The starting design was a minibinder of three helices, modelled against a rhodanese-like domain from Blastopirellula marina. Its first two helices faced the target.

Target sequence: MQSINADQLKTRQNQGERLTLINTLSEASFESTRIPGSINIPLEKSDFEKRVEQTIGGKNQPVVLYCASADCHSSTKAAKRLEESGFTEVMDFEGGAKEWEEQGGHLAHAS

Starting binder: NQNDYYEWDFLNYLQAIERILSGSEGKDSKEERREKKRQIRSLFKDISYEKLPEKYKKLYEKLLQ

This is the structural model for those sequences.
Amino acid sequence: MQSINADQLKTRQNQGERLTLINTLSEASFESTRIPGSINIPLEKSDFEKRVEQTIGGKNQPVVLYCASADCHSSTKAAKRLEESGFTEVMDFEGGAKEWEEQGGHLAHAS
Amino acid sequence: NQNDYYEWDFLNYLQAIERILSGSEGKDSKEERREKKRQIRSLFKDISYEKLPEKYKKLYEKLLQ
Repeated sequence: MQSINADQLKTRQNQGERLTLINTLSEASFESTRIPGSINIPLEKSDFEKRVEQTIGGKNQPVVLYCASADCHSSTKAAKRLEESGFTEVMDFEGGAKEWEEQGGHLAHAS
Repeated sequence: NQNDYYEWDFLNYLQAIERILSGSEGKDSKEERREKKRQIRSLFKDISYEKLPEKYKKLYEKLLQ
């Protein structure tokens, strides 16, 4: 499992990489605060791995997982589960939404 | 610039949404339909409906049936 930070994520997207950014928190948390362009797949779902595979187009596609902050461990747990299921390019954005915003990234909020 | 981020991010986002919407082939459980509606609702919060490619508008309308 690779850790990735906000600068690396921005750089890779700016270089034209096709990355899928997945929020692993509950639906309510995602609707309240999220990185625009991310997809919510809660880790608590029993079909989590299947939904991730469907969303990214296969287990060999790159995927980036995030949650609220470095103190939230949901994305790290999700990354481990994906690797155990045979996903080959899993990145954990450990700093999450908090780091994204601190580095000048935009967050969408519930209206 | 937000347009640079949204263009690349939204392309990846739209492709993922298309995979989610087109994968059911009429076998959606209640939970699967709810999840698809939630993802589509999120799309409308983050991007204007009028800016969506026509195929996504059509997929959304089929989901509302």

On the first helix, Y13, Q15, A16 and R19 rested against target G37, R18, I39 and I56, respectively. On the second, R38 and D46 formed salt bridges with target E27 and R34, while R38 and Q39 hydrogen-bonded to target N40. Binder E35 lay near the like charge of target E27. All structures and outcomes here came from computation, so they are plausible predictions that no experiment has verified. Residues belong to the binder unless marked as the target's.

The first variant combined L11->K, at a first-helix residue that grazed target R18, with E31->D, at a second-helix residue with no lasting contact. The pair was predicted to be harmless but no improvement, and the starting design remained the running best. Neither new side chain engaged the target, which may explain the indifference.

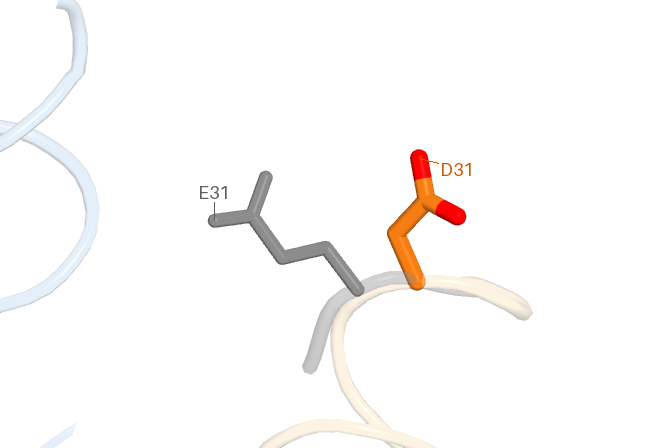
E31->D, with the old binder overlaid on the new pose and no target residue near enough to draw; close-ups show old side chains in gray, new ones in orange and target residues in blue. Here and below, any dashes link polar atoms that lie close in one sampled model; the text counts only contacts that most of the models share.

E31->Q was then paired with Q39->F, replacing a glutamine that hydrogen-bonded to the backbone of target N40. This variant was expected to be a weaker binder and could not be placed reliably. Phenylalanine cannot make that side-chain hydrogen bond, a plausible cause, though the two substitutions were not separated.

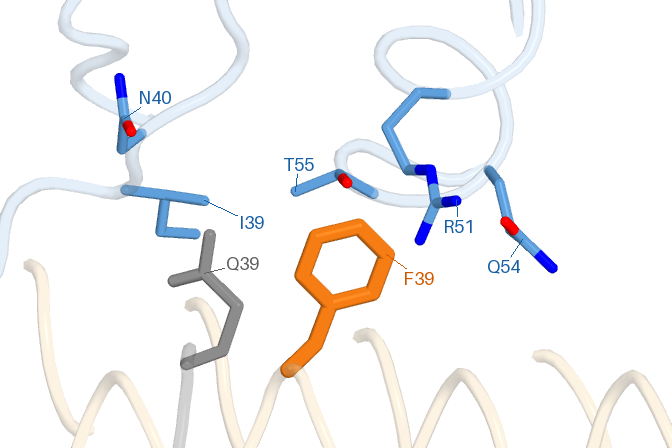
Q39->F beside target I39, N40 and Q54.

D4->N altered a residue in the opening loop that had no steady partner, and W8->S removed a first-helix ring that only brushed target Q13. The variant ranked higher and became the running best. Neither new residue held a contact, and R19 stopped packing on target I56, so the contacts did not explain the gain.

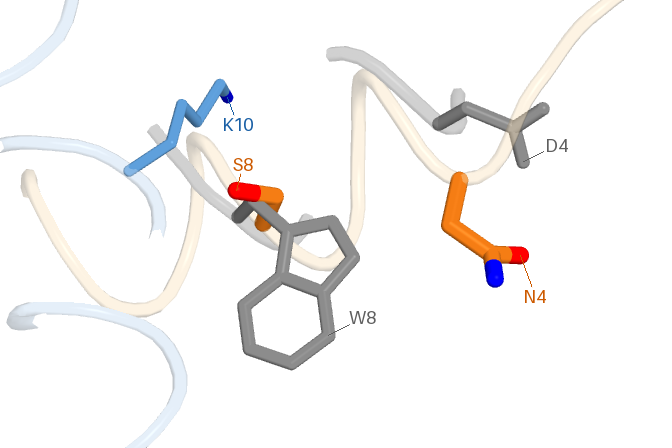
W8->S and D4->N near target K10, with the old binder overlaid on the new pose.

The next variant carried Y5->F, R19->L, I20->L and K36->M. Y5 had leaned on target H106, I20 had rested on target I39, and K36 had skimmed target R51. R19 had hydrogen-bonded to target T20 and the backbone of target R18 and I56. The set was predicted to be very harmful, and no dependable pose emerged. Leucine could not replace arginine's hydrogen bonds, but any of the substitutions may have contributed.

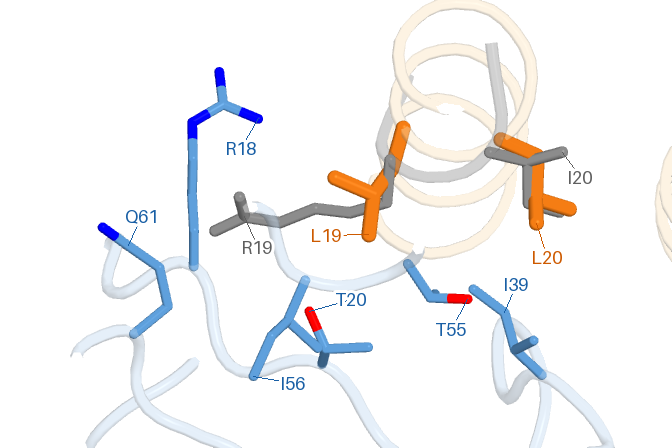
R19->L and I20->L among target R18, T20, I39 and I56.

In the first helix, Y13->T shrank a side chain lying on target P36 and G37, while E18->W replaced the salt-bridge partner of target R18. The result ranked lower. The binder shifted, T13 only grazed target G37, and W18 found no partner, although S8, L11 and N12 now reached target R18. Threonine was probably too small to cover the flat proline-glycine surface, and the lost charge pair may have added to the cost.

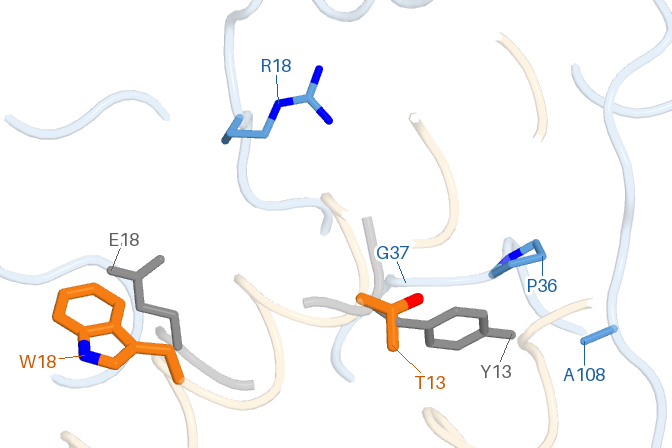
Y13->T and E18->W with target R18, P36 and G37.

Y6->S, Q15->N and S42->R came together. Y6 had no steady contact, Q15 lightly touched target E17, R18 and L19, and S42, on the second helix, just reached target F30. Expected to be a stronger binder, this variant became the running best. In a shifted pose, R42 lay on target F30 and formed salt bridges with target E27 and E31. N15 packed on target R18 and hydrogen-bonded to the backbone of target L19, while S6 brushed target H106. N3 also gained contacts with target A108 and H109, and D9 with target H106. A positive charge beside the acidic pair likely helped, though the credit could not be divided.

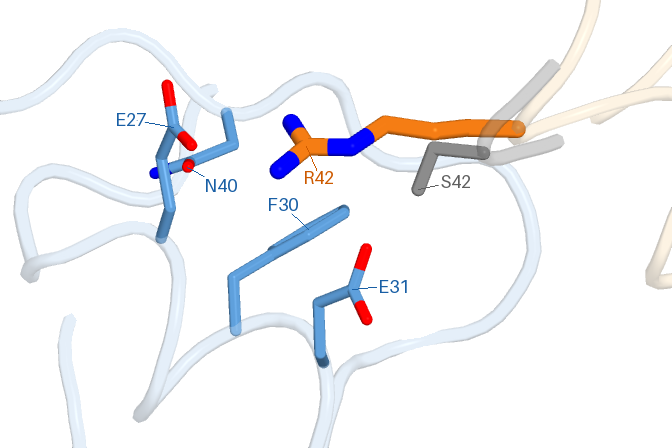
S42->R with target E27, F30, E31 and N40.

Another variant made S6->Q, Y13->D, R19->M and E31->P. S6 had brushed target H106, Y13 had covered target P36 and G37, R19 had bonded to the backbone of target R18, and E31 had been free. The combination was predicted to be harmful. The pose moved: D13 touched target P36 and bonded to the backbone of target G37, M19 packed on target T20, and N3 and D9 lost their recently gained contacts. Losing the aromatic ring may again have mattered, as may putting proline in a helix.

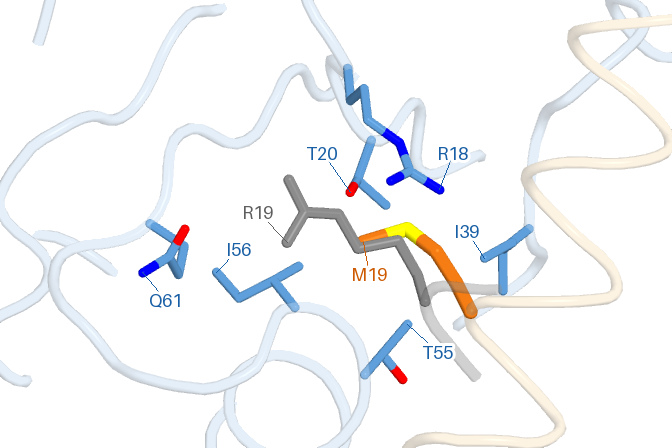
R19->M near target R18, T20 and I56.

K45->R and E61->R changed residues of the second and third helices, neither in steady contact with the target. This pair ranked below the running best. R45 only grazed target E31 and S111, and R61 touched nothing. N15 and R19 picked up contacts, but N3 let go of target A108 and H109, and D9 lost its bond to target H106, possibly the greater effect.

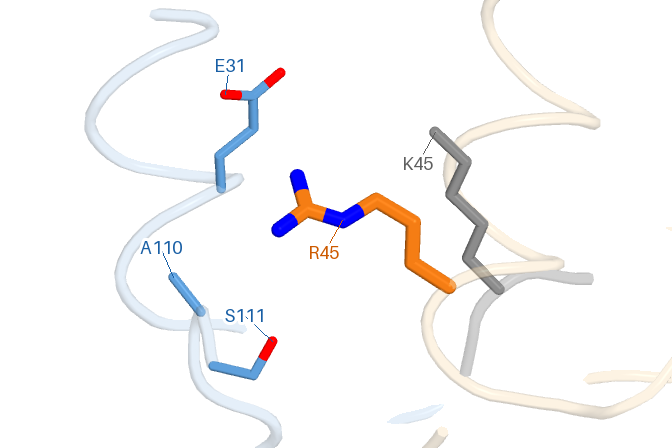
K45->R near target E31 and S111.

K45->R was also tried with G23->A and R34->E. G23, on the first helix, had lain lightly against target Q54 and G57, while binder R34 had no steady partner. The variant was expected to be a much weaker binder. R45 formed a salt bridge with target E31, A23 brushed target Q54 and E34 stayed free, but the same N3 and D9 contacts vanished. These changes did not account for so large a drop.

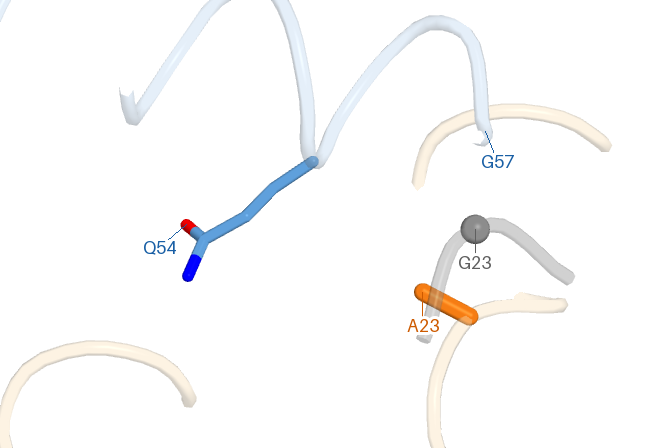
G23->A beside target Q54 and G57.

N4->Y, N15->Q, R19->Q and E25->S followed. N4 had skimmed target H106, N15 and R19 had bonded to the backbone of target L19 and R18, respectively, and E25 sat free in a loop. The variant ranked lower. Y4 packed on target H106, Q15 kept the asparagine's contacts, and Q19 lay on target T20 and I56, bonding to the latter's backbone. Losing arginine's reach or charge was one possible cause, but the contacts gave no clear answer.

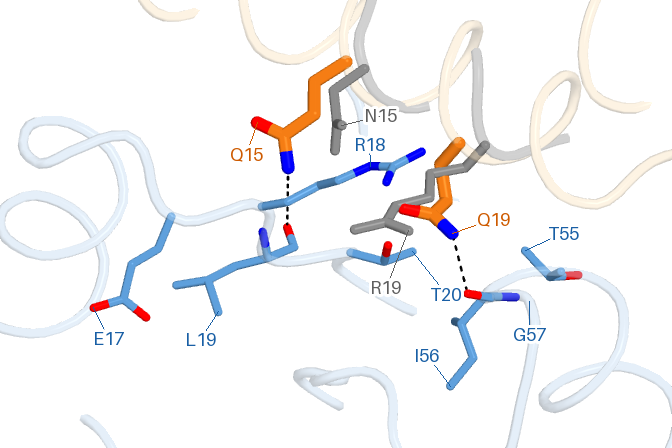
R19->Q and N15->Q with target R18, L19, T20 and I56.

D9->E, E18->L, L43->Q and D46->W all altered interface residues. D9 had touched target P36 and hydrogen-bonded to target H106, L43 had rested on target G37, and E18 and D46 had paired with target R18 and R34. Together the substitutions were predicted to be severely harmful. The model found no trustworthy placement, perhaps because hydrophobic side chains could not replace the acidic partners of the target's arginines.

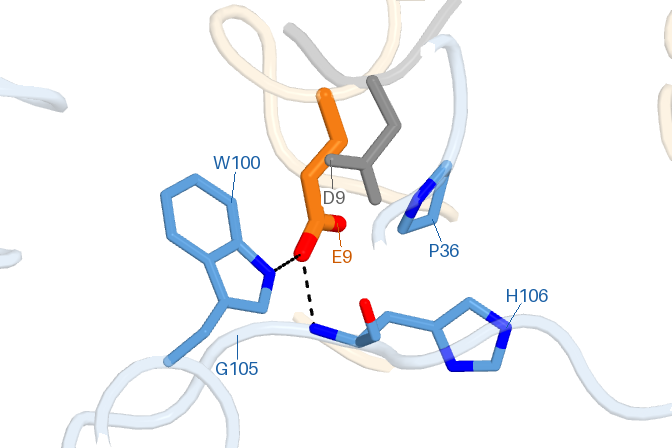
D9->E near target P36, W100 and H106.

R42->I exchanged the arginine that touched target E27, E31 and F30, and came with K45->R, L59->M and L64->M, all at positions without steady contacts. This variant ranked higher and took over as the running best. I42 packed on target F30 and R34, while R45 formed a salt bridge with target E31 despite the nearby positive charge of target R34. The third-helix methionines stayed off the interface. Since R45 had appeared in poorer variants alongside R42, the benefit may have come from a division of labour, with position 42 covering nonpolar surface and position 45 supplying the charge.

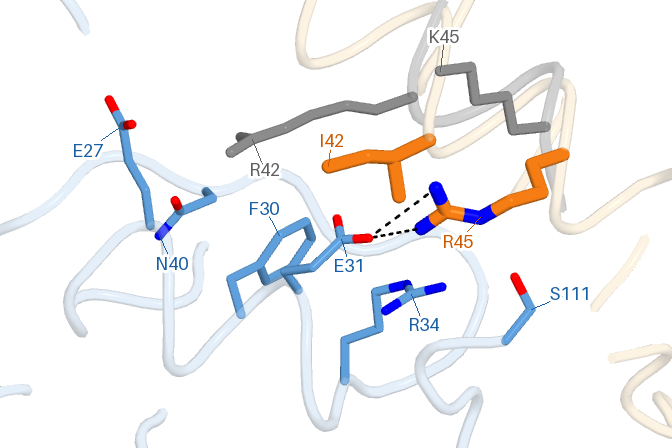
R42->I and K45->R with target E27, F30, E31 and R34.

N3->L, R19->Y, E35->Y and I42->N were made together. N3 had rested on target A108, R19 had packed and hydrogen-bonded at target T55, E35 had sat near target E27, and I42 had covered target F30 and R34. The variant fell far down the ranking. L3 lost contact, Y19 lay on target T20 and I56 without a hydrogen bond, Y35 met target R51, and N42 kept only target F30. R38 also lost its bond to target N40. These scattered losses apparently outweighed any relief of repulsion at position 35.

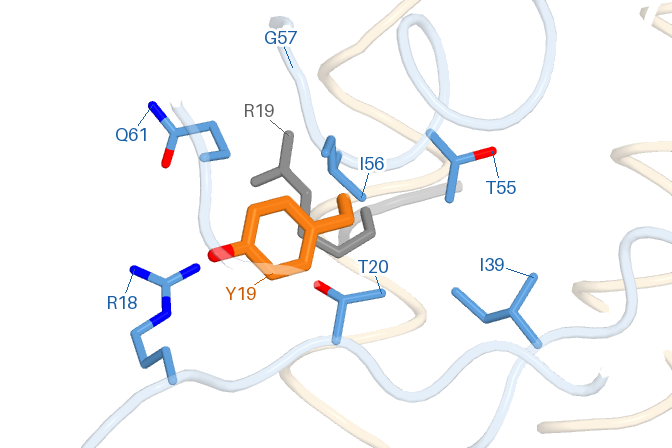
R19->Y among target T20, T55 and I56.

I42->R restored arginine at the site over target F30 and R34, accompanied by L63->F on the third helix, away from the interface. A weaker binder was expected. R42 touched target F30 and paired with target E31 but left target R34, and F63 made no contact. With R45 present, another positive charge may have added little.

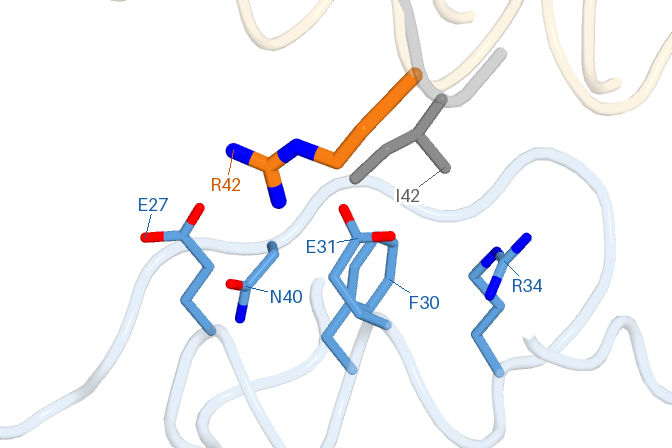
I42->R with target F30, E31 and R34.

I42->R was next combined with G23->A, where glycine had grazed target Q54, and E25->S in the free loop. This too was predicted to be harmful. A23 packed on target Q54, and R42 paired with target E27 and E31 while lying on target F30 and R34. Repulsion from that target arginine may have offset the salt bridges.

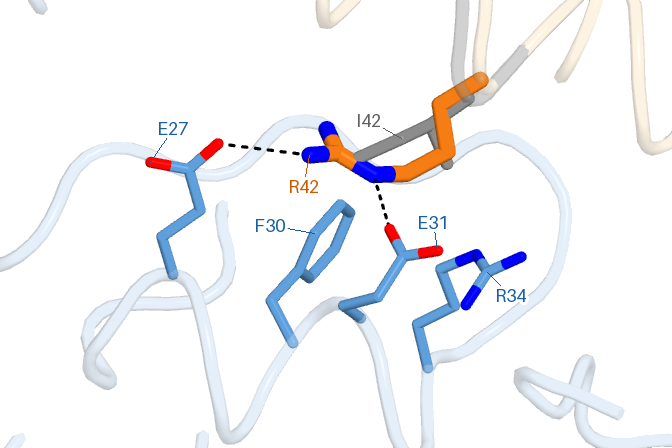
I42->R among target E27, F30, E31 and R34.

E25->S and I42->R were also tested without the alanine, again replacing a free glutamate and the isoleucine on target F30 and R34. The variant ranked lower. S25 touched nothing, and R42 paired with target E27 and E31 but no longer covered target F30. As in both preceding variants, A16 lost its packing on target G37. The recurring pattern pointed to isoleucine as the better fit beside R45, although I42->R was never made alone.

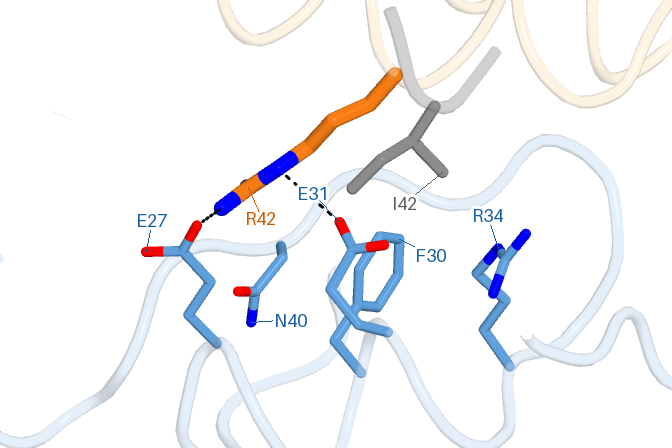
I42->R near target E27, F30, E31 and N40.

The best design overall was the variant that introduced I42. It ranked far above the start, had a confidently predicted interface, and carried D4->N, Y6->S, W8->S, Q15->N, S42->I, K45->R, L59->M and L64->M.

Final binder: NQNNYSESDFLNYLNAIERILSGSEGKDSKEERREKKRQIRILFRDISYEKLPEKYKKMYEKLMQ

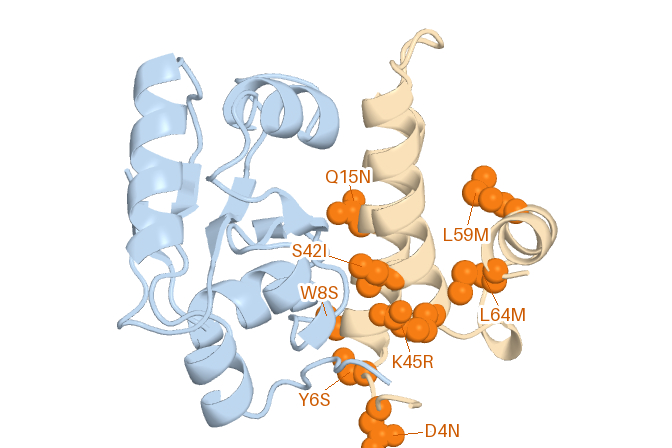
The final complex, with the target in pale blue, the binder in pale orange and side chains that differ from the start as orange spheres.

The predictions favored a first helix lying closely over target P36, G37 and I39, with an aromatic ring at position 13, small A16 and hydrophobic I20. Nearby, N15 packed on target R18, arginine at 19 offered hydrogen bonds to the target backbone, and N3 and D9 rested on target A108 and P36. On the second helix, they favored R38 and R45 for target E27 and E31, an acid at 46 for target R34, a hydrogen-bonding side chain at 39 for target N40, and nonpolar isoleucine at 42 over target F30.

Because substitutions always came in groups, each preference remained an inference. The modelled results argued against shrinking Y13, replacing R19, putting hydrophobic residues in place of E18, Q39 or D46, and placing arginines at both 42 and 45.